Side-chain recognition between an antibody Fv and a Corynebacterium MIP18 family-like protein

The starting design was an antibody Fv directed at a MIP18 family-like domain-containing protein from Corynebacterium. All structures and outcomes described here were predicted by computation, and none was measured.

Target sequence, possibly one domain of the protein: MTDPVDPYQNENSSFSAGGERPEQTEEQLSKAFDITEFMRDVIDPELGINVVDLGLVYDLWLEEEDGKELAMINMTLTSPACPLTDVIAEQVEDIVTGKKLADGVRINWVWMPPWGPHMISEEGREQLQALGFAV

Starting Fv: VH: EVQLVQSGAEVKKPGASVKVSCKASGYIFTDDSIHWVRQAPGQGLEWIGYIFPDYDYTTYRRKFQGRVTMTADTSTSTVYMELSSLRSEDTAVYYCARGPYDSYSYSLDYWGQGTLVTVSS VL: DVQVTQSPSSLSASVGDRVTITCRSSQSLSLSLFGNFLSWYLHKPGKAPQLLIYEASNRASGVPDRFSGSGSGTDFTLTISSLQPEDFATYYCQQTWSPPFTFGQGTKVEIK

The two are predicted to dock like this:
């Protein structure tokens, strides 16, 4: 399936990784935002920089299953060859359930759109630059 | 070893469409991107867009949005680029090129031989 | 969109000369620990383009060691240490930081 015309005038089609996503209430949206902010405590162990500033969190939303609230997260890696999915997933689960932000978490590892350096936040770029200077 | 073989030259009238094929061999087709790049007479190289065939994921340069469609047939290891509403300024040699995904560099390491598309009334 | 501009647009040189082509980006193409997001290509009339340099400084497979790339940030250089007759071509840089992956306008190298 080809992507439709992108309304934001960039060449990437969307950060929404396919698949069906339930509509979110205002409370769910606010909670998803808060959980995303706590994800700044999740560190890419290869780079020492949090996954949010690296642009690795493509989407986060909430779903309810059998009376439990689950955080659904679309995530990627800076390199497709990187073997860090288990390490990062453990940190995400520890933060989300350990801080009682949701009853559980499900991470969908997505590879499209492909990650690139333009996805790094300004804060992330500053941290990476400082690491290069400290060497 | 790695080869990208494109379909033959085309002559089209303004307003028509053209579909150029790019058949890949000599590597695992599924993970790498295929980029399309053109060169009009007397001009430089112009990037059109890319497709990741296994993911059916495409991105197009804004000037081609709405006129270009890239598709893939993984069973034949072939990518297609269709350009519609052709104009005389679309006269160019069109190239497909491979962008290895695992490097994130998107350097175009293997290129097809090119397909001349001529748009004239 | 990220733009890259080459200099010079054309040059004439003799076999054996050292040739330098520059590519300047509208924004930094460098990211610590990830390297440089710039490639160089050679394009001869009637042939497909050929990758010469990736990530600013790495020679592609089969590329002679007279070709070298250098630079970081916004300024990059392709150097041909001793020009050969087969190096008559147009050379392009390409940024690979973000789509669209734009090319420079090209540098035509003519043999005197």
């Amino acid at each position: 399936m080809t992507d439709p015309v992108d309304p934001y005038q960039n060449e990437n089609s969307s950060f929404s990784a396919g698949g069906e996503r339930p509509e979110q209430t205002e409370e769910q949206l606010s909670k998803a935002f808060d959980i995303t902010e706590f994800m700044r405590d999740v560190i890419d162990p290869e780079l020492g920089i949090n996954v949010v500033d690296l642009g690795l969190v493509y989407d986060l939303w909430l779903e309810e299953e059998d009376g439990k609230e689950l955080a659904m997260i679309n995530m990627t890696l800076t390199s497709p060859a990187c073997p860090l999915t288990d390490v990062i997933a453990e940190q995400v689960e520890d933060i989300v359930t350990g801080k009682k932000l949701a009853d559980g978490v499900r991470i969908n590892w997505v590879w499209m759109p492909p990650w690139g350096p333009h996805m790094i936040s300004e804060e992330g770029r500053e941290q990476l630059q400082a690491l290069g200077f400290a060497v | 070893e790695v080869q990208l073989v494109q379909s033959g030259a085309e002559v089209k009238k303004p307003g028509a469409s053209v579909k150029v094929s790019c058949k890949a061999s000599g590597y695992i087709f599924t993970d790498d991107s295929i980029h399309w790049v053109r060169q009009a007479p007397g001009q430089g190289l112009e990037w059109i867009g890319y497709i990741f065939p296994d993911y059916d994921y495409t991105t197009y340069r804004r000037k081609f949005q709405g006129r270009v469609t890239m598709t893939a047939d993984t069973s034949t290891s072939t990518v297609y680029m269709e350009l519609s509403s052709l104009r005389s300024e679309d006269t160019a040699v069109y190239y497909c090129a491979r962008g290895p995904y695992d490097s994130y560099s998107y350097s175009l390491d293997y290129w097809g031989q090119g397909t001349l598309v001529t748009v004239s009334s | 969109d990220v733009q890259v501009t080459q200099s010079p647009s054309s040059l004439s040189a003799s076999v054996g000369d050292r040739v330098t082509i520059t590519c300047r980006s509208s924004q930094s193409l460098s990211l610590s620990l990830f390297g440089n997001f710039l490639s160089w290509y050679l394009h001869k009339p009637g042939k497909a383009p050929q990758l010469l340099i990736y990530e600013a400084s790495n020679r592609a497979s089969g590329v002679p060691d007279r070709f070298s790339g250098s630079g970081s940030g916004t300024d990059f250089t392709l150097t041909i240490s001793s020009l050969q007759p087969e190096d008559f071509a147009t050379y392009y840089c390409q940024q690979t930081w973000s789509p669209p992956f734009t090319f420079g306008q090209g540098t035509k190298v003519e043999i005197k």

Numbering runs sequentially along each chain and follows no antibody convention. Residues named without a heavy-chain or light-chain label belong to the target.

The Fv sat across a proline-rich stretch of the target. Heavy-chain Phe52, Tyr55 and Tyr57 of CDR-H2 covered Trp111 through Pro114, while heavy-chain Tyr101 of CDR-H3 lay against Pro80 and Pro114 and hydrogen-bonded to the Trp111 backbone. In CDR-L1, light-chain Leu31 met Pro117, Ile120 and Leu128, and light-chain Phe34 met Leu47, Thr78 and Trp115. Light-chain Trp97 of CDR-L3 rested on Pro117 and His118. This design was the first reference, the running best from which each candidate was made and against which it was judged.

1. Light-chain F101Y was predicted to be advantageous. Neither ring at this CDR-L3 position made a lasting target contact, but the Fv shifted, bringing heavy-chain Tyr57 against Ser13 and taking light-chain Leu33 off Leu47. The contacts did not clearly explain the gain, which may have been indirect. The candidate became the reference.

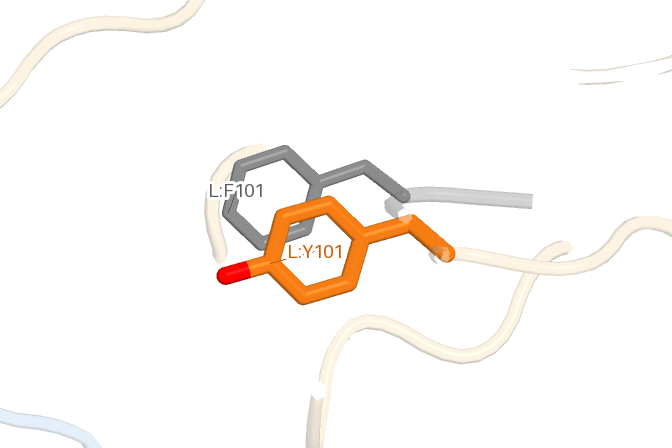
Light-chain F101Y has no target residue near enough to draw; close-ups show the old side chain in gray, the new in orange and target residues in blue. Dashes in these pictures mark polar contacts in a single prediction; the discussion ignores those that don't recur across predictions.

2. Heavy-chain T58H/light-chain W97M gave a far poorer predicted binder. In the reference, the threonine hydrogen-bonded to Asn10, while the tryptophan lay against Pro117, His118 and Arg125 and bonded through its backbone to His118. The candidate could not be placed reliably on the target. Flexible methionine may have been a poor substitute for a broad, flat indole, but either substitution could have been responsible.

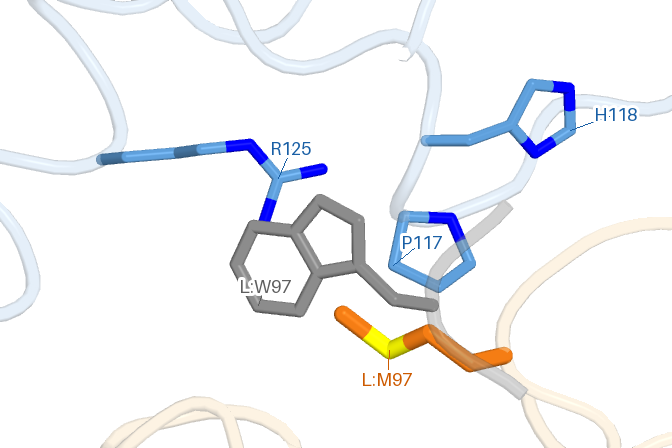
Light-chain W97M is shown with target Pro117, His118 and Arg125.

3. With heavy-chain F52W/light-chain W97Y, predicted affinity was much lower. The phenylalanine had covered Met112 and Pro114, and the tryptophan the patch around Pro117. No dependable binding mode emerged, although both positions stayed aromatic. This suggested that ring size or shape mattered at one site or both.

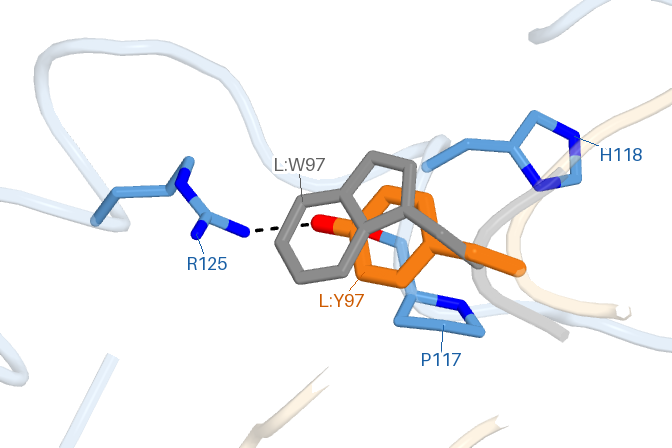
Light-chain W97Y appears beside target Pro117, His118 and Arg125.

4. Heavy-chain Y101F was predicted to be tolerated, with essentially no change. The ring stayed against Pro80 and Pro114 but lost its Met112 contact and the hydrogen bond to the Trp111 backbone, and heavy-chain Tyr57 left Ser13. The hydroxyl seemed to add little, perhaps because its bond barely repaid the cost of leaving water. The reference kept tyrosine.

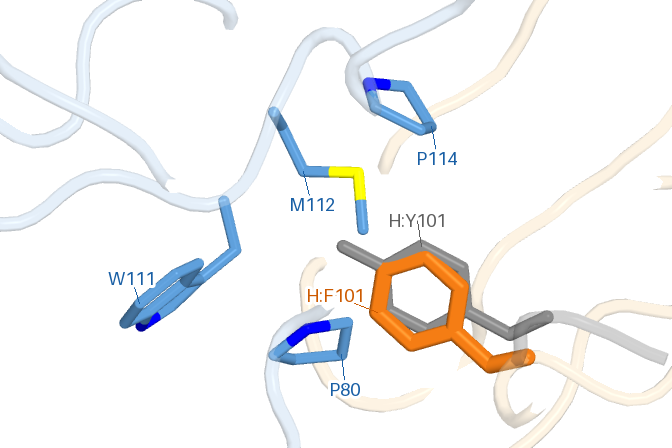
Heavy-chain Y101F is shown among target Pro80, Trp111, Met112 and Pro114.

5. The candidate carrying heavy-chain Y55L/light-chain S32W was expected to be a much weaker binder. The tyrosine had lain on Trp111 and Met112, and the serine against Leu128. The new complex was too uncertain to assign contacts. Loss of an aromatic face and crowding by a bulky indole were both plausible causes.

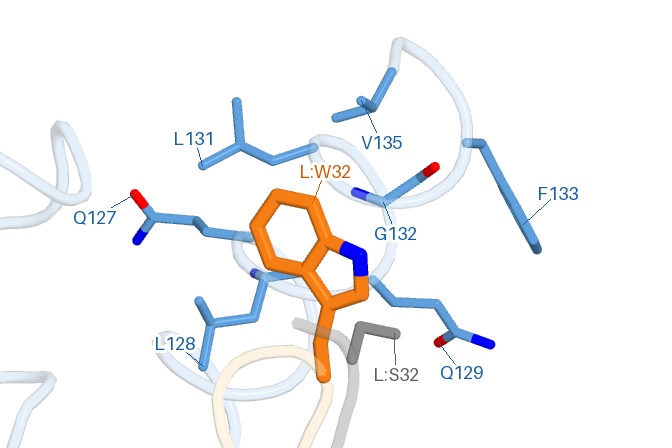
Light-chain S32W is laid onto the reference pose, near target Leu128, Gln129, Leu131 and Phe133.

6. Light-chain F34P was predicted to be damaging. Phenylalanine had bridged Leu47, Thr78, Trp115 and Leu128, whereas proline held no persistent contact. The Fv moved, separating heavy-chain Tyr106 from Pro114 and light-chain Leu31 from Leu128. Proline probably lacked the reach to cover this largely hydrophobic patch, and its constrained backbone may also have altered the loop.

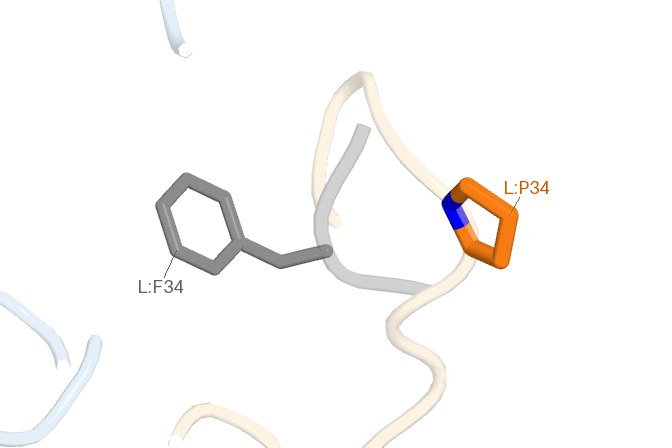
Light-chain F34P is shown with the old binder laid onto the new pose and no target residue close enough to draw.

7. Light-chain S32N/W97Y lowered predicted affinity. Asparagine exchanged the serine's Leu128 contact for Gln129 and Gly132, and hydrogen-bonded to the Gln129 backbone. Tyrosine retained Pro117 and His118 but lost Arg125 and the backbone hydrogen bond to His118, while heavy-chain Tyr101 left Met112. The loss of the indole may have outweighed the new polar contact, although neither substitution was tested alone.

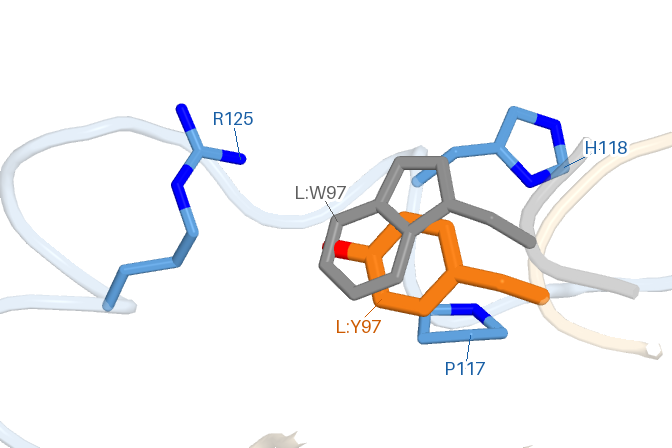
Target Pro117, His118 and Arg125 are drawn around light-chain W97Y.

8. Heavy-chain D102S left predicted affinity about the same. Neither aspartate nor serine engaged the target consistently, so the negative charge at this CDR-H3 position appeared dispensable. The substitution was not carried forward.

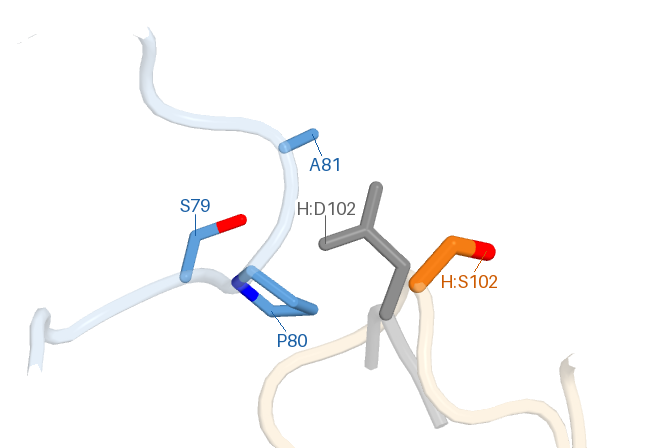
Heavy-chain D102S is shown near target Ser79, Pro80 and Ala81.

9. Light-chain F37L was predicted to be severely damaging. Leucine still touched Pro117, as phenylalanine had, but heavy-chain Tyr101 lost both Met112 and its hydrogen bond to Trp111. Light-chain Leu33 also took over the Leu47 contact from light-chain Phe34. Since the same heavy-chain losses had been tolerated in candidate 4, the ring more likely mattered for its fit against proline or its support of neighbouring loops.

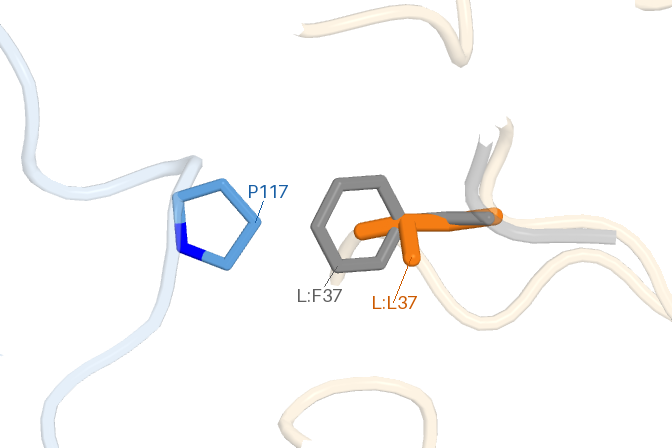
Light-chain F37L is shown with target Pro117.

10. Heavy-chain D102E/light-chain L31Q produced a much poorer predicted binder. Glutamate, like aspartate, made no stable contact. Glutamine kept only Ile120 from the leucine's patch of Pro117, Ile120 and Leu128. As the Fv shifted, heavy-chain Tyr57 left Ser13 and light-chain Phe34 left Leu128. A polar amide on a hydrophobic surface was the likelier cause, though the pairing left this unproven.

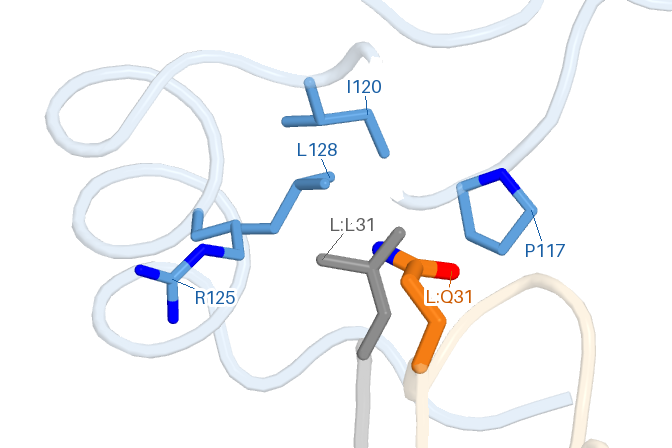
Light-chain L31Q appears with target Pro117, Ile120, Arg125 and Leu128.

11. For light-chain P99Y, predicted affinity was far lower. The proline had only grazed His118, and the candidate had no well-defined placement, so direct contacts offered little explanation. Proline may have held CDR-L3 in the shape that presented light-chain Trp97, or tyrosine may have been too large for the site.

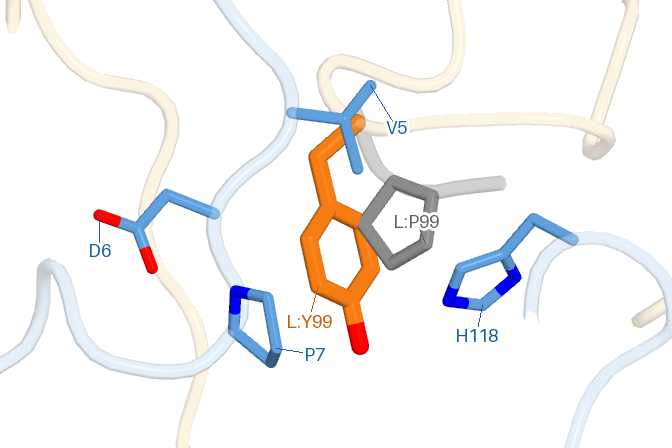
Light-chain P99Y is laid onto the reference pose beside target Val5, Asp6, Pro7 and His118.

12. Heavy-chain Y101F/light-chain L31F was expected to be a weaker binder. The heavy-chain ring kept Pro80, Met112 and Pro114 but lost the bond to Trp111. The light-chain phenylalanine added Leu47 and Val135 to the leucine's contacts. In the shifted complex, light-chain Ser32 reached Phe133 and hydrogen-bonded to the Ala134 backbone, while light-chain Phe34 lost Leu128. Broader contact evidently did not amount to a better fit.

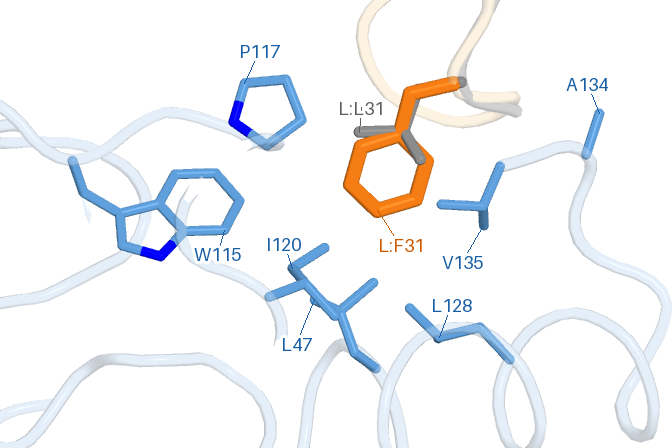
Light-chain L31F is shown with the old binder laid onto the new pose, among target Leu47, Pro117, Ile120, Leu128 and Val135.

13. Light-chain L31F alone was a poorer predicted binder. The ring again reached Leu47 and Val135, this time losing Pro117, and the Fv moved. Light-chain Ser32 bonded to Ala134 and light-chain Leu33 gained Leu47, but light-chain Phe34 left Leu128, light-chain Trp97 no longer lay against His118, and heavy-chain Tyr57 left Ser13. Together with candidate 4, this implicated L31F in the preceding result, probably because the larger ring displaced its neighbours.

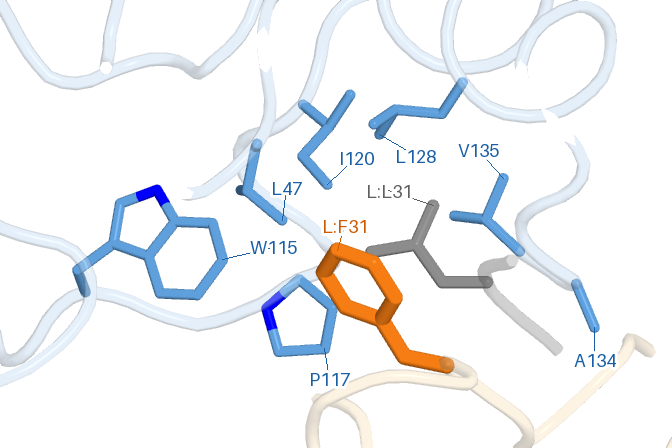
Light-chain L31F is drawn with target Leu47, Trp115, Pro117, Ile120, Leu128, Ala134 and Val135.

14. Light-chain S32A/L33G was expected to be a stronger binder. Serine had touched Leu128, and leucine had touched Leu128 and Leu131. After a shift of the Fv, alanine nestled against Leu128, Gln129 and Phe133, and glycine formed a main-chain hydrogen bond with the Ala134 backbone. Smaller residues probably let CDR-L1 approach the target's C-terminal segment more closely, though their separate contributions were unknown. This candidate became the reference.

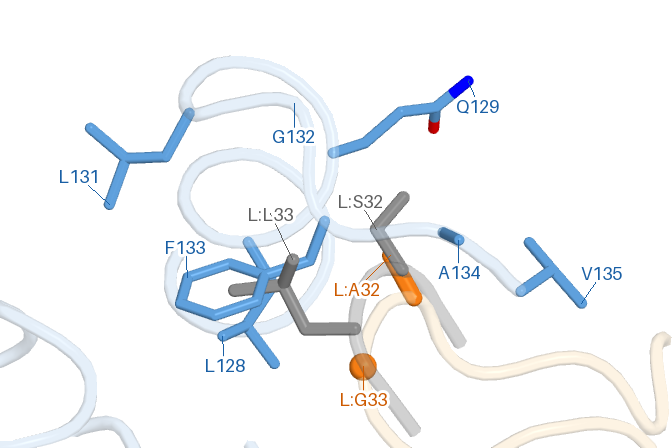
Light-chain S32A/L33G is shown with target Leu128, Gln129, Leu131, Phe133 and Ala134.

15. Heavy-chain Y57F/light-chain G35Y was predicted to be highly damaging. Phenylalanine kept Met112 and Pro113 and traded Ser13 for Ser14, Phe15 and Pro114. Where glycine had brushed Val135, tyrosine lay on Leu47 and hydrogen-bonded to Glu46. The repositioned Fv gained hydrogen bonds from heavy-chain Tyr60 to Asn12 and heavy-chain Tyr104 to Thr78. However, light-chain Leu31 lost Pro117 and Arg125, and light-chain Ala32 lost Leu128. This disturbance of CDR-L1 may have outweighed all the additions.

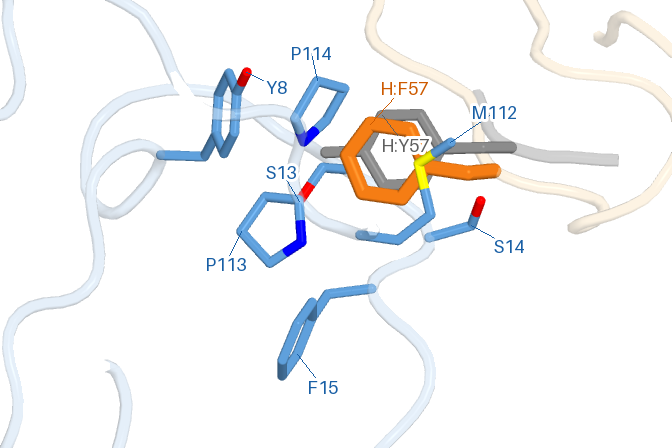
Heavy-chain Y57F appears with target Ser13, Ser14, Phe15, Met112, Pro113 and Pro114.

16. With heavy-chain D56N/light-chain G35M, predicted affinity was much lower. Neither heavy-chain residue held a target contact, and methionine merely skimmed Leu47 in place of the glycine's faint contact with Val135. The Fv shifted, and light-chain Leu31 and Ala32 lost the same contacts as in candidate 15. The recurrence suggested that CDR-L1 needed the small size or backbone freedom of glycine here, although this position was never changed alone.

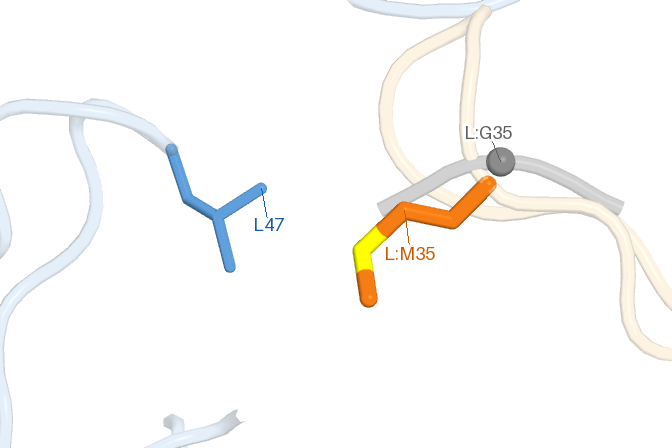
Light-chain G35M is shown near target Leu47, with the old binder laid onto the new pose.

17. Heavy-chain T58S/light-chain G33I gave a far poorer predicted binder. The threonine had only just reached Ser13, and serine made no lasting contact. Isoleucine met Leu47 but gave up the glycine's backbone bond to Ala134, and light-chain Ala32 lost Gln129 and Phe133. The branched side chain probably undid the close approach of the loop, though a heavy-chain contribution could not be excluded.

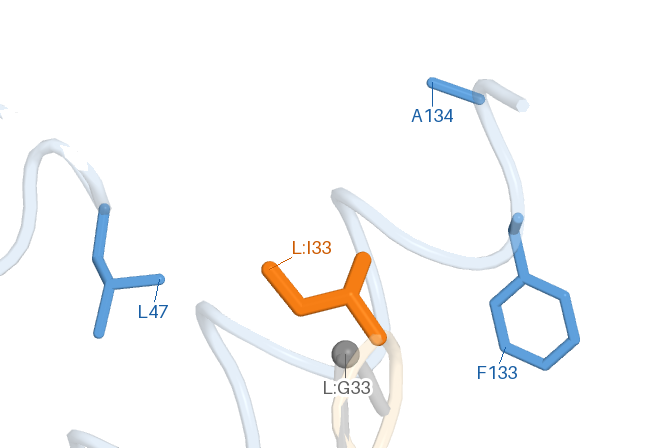
Light-chain G33I is shown with target Leu47, Phe133 and Ala134.

The best design overall was candidate 14, which carried light-chain S32A/L33G/F101Y and an unchanged heavy chain. It was a far better predicted binder than the starting Fv, and its interface was modelled with confidence.

Final Fv: VH: EVQLVQSGAEVKKPGASVKVSCKASGYIFTDDSIHWVRQAPGQGLEWIGYIFPDYDYTTYRRKFQGRVTMTADTSTSTVYMELSSLRSEDTAVYYCARGPYDSYSYSLDYWGQGTLVTVSS VL: DVQVTQSPSSLSASVGDRVTITCRSSQSLSLAGFGNFLSWYLHKPGKAPQLLIYEASNRASGVPDRFSGSGSGTDFTLTISSLQPEDFATYYCQQTWSPPYTFGQGTKVEIK

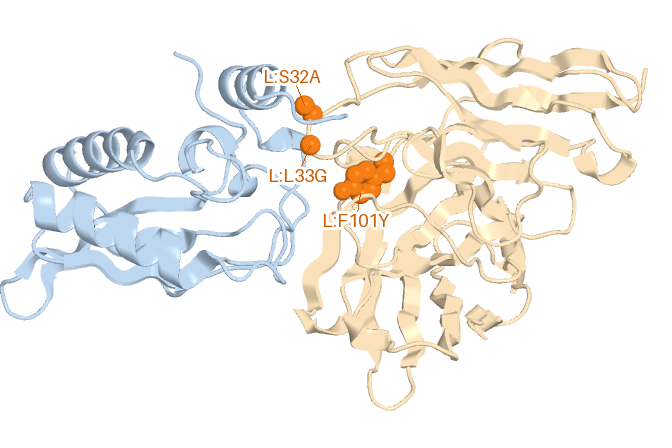
The whole final complex is shown with the target in pale blue, the binder in pale orange and the side chains that differ from the start as orange spheres.

For this target, the predictions favored aromatic side chains over the proline-rich surface: heavy-chain Phe52, Tyr55 and Tyr57 along Trp111 to Pro114, and light-chain Phe37 and Trp97 at Pro117. Of these, only light-chain Phe37 was tested alone. Either tyrosine or phenylalanine served at heavy-chain position 101, against Pro80. The neighbouring hydrophobic patch was best matched by leucine at light-chain position 31 and phenylalanine at light-chain position 34. Near the target's C-terminus, the predictions favored the small light-chain residues Ala32, Gly33 and Gly35, with a backbone hydrogen bond to target Ala134. Away from direct contact, they preferred tyrosine to phenylalanine at light-chain position 101.

Within the light chain, the predictions argued against a polar or aromatic residue at position 31, added bulk at 32, 33 or 35, and replacement of the aromatic rings at 34, 37 and 97 or the proline at 99. New contacts did not raise predicted affinity when they came at the expense of the packing around target Pro117 and Leu128.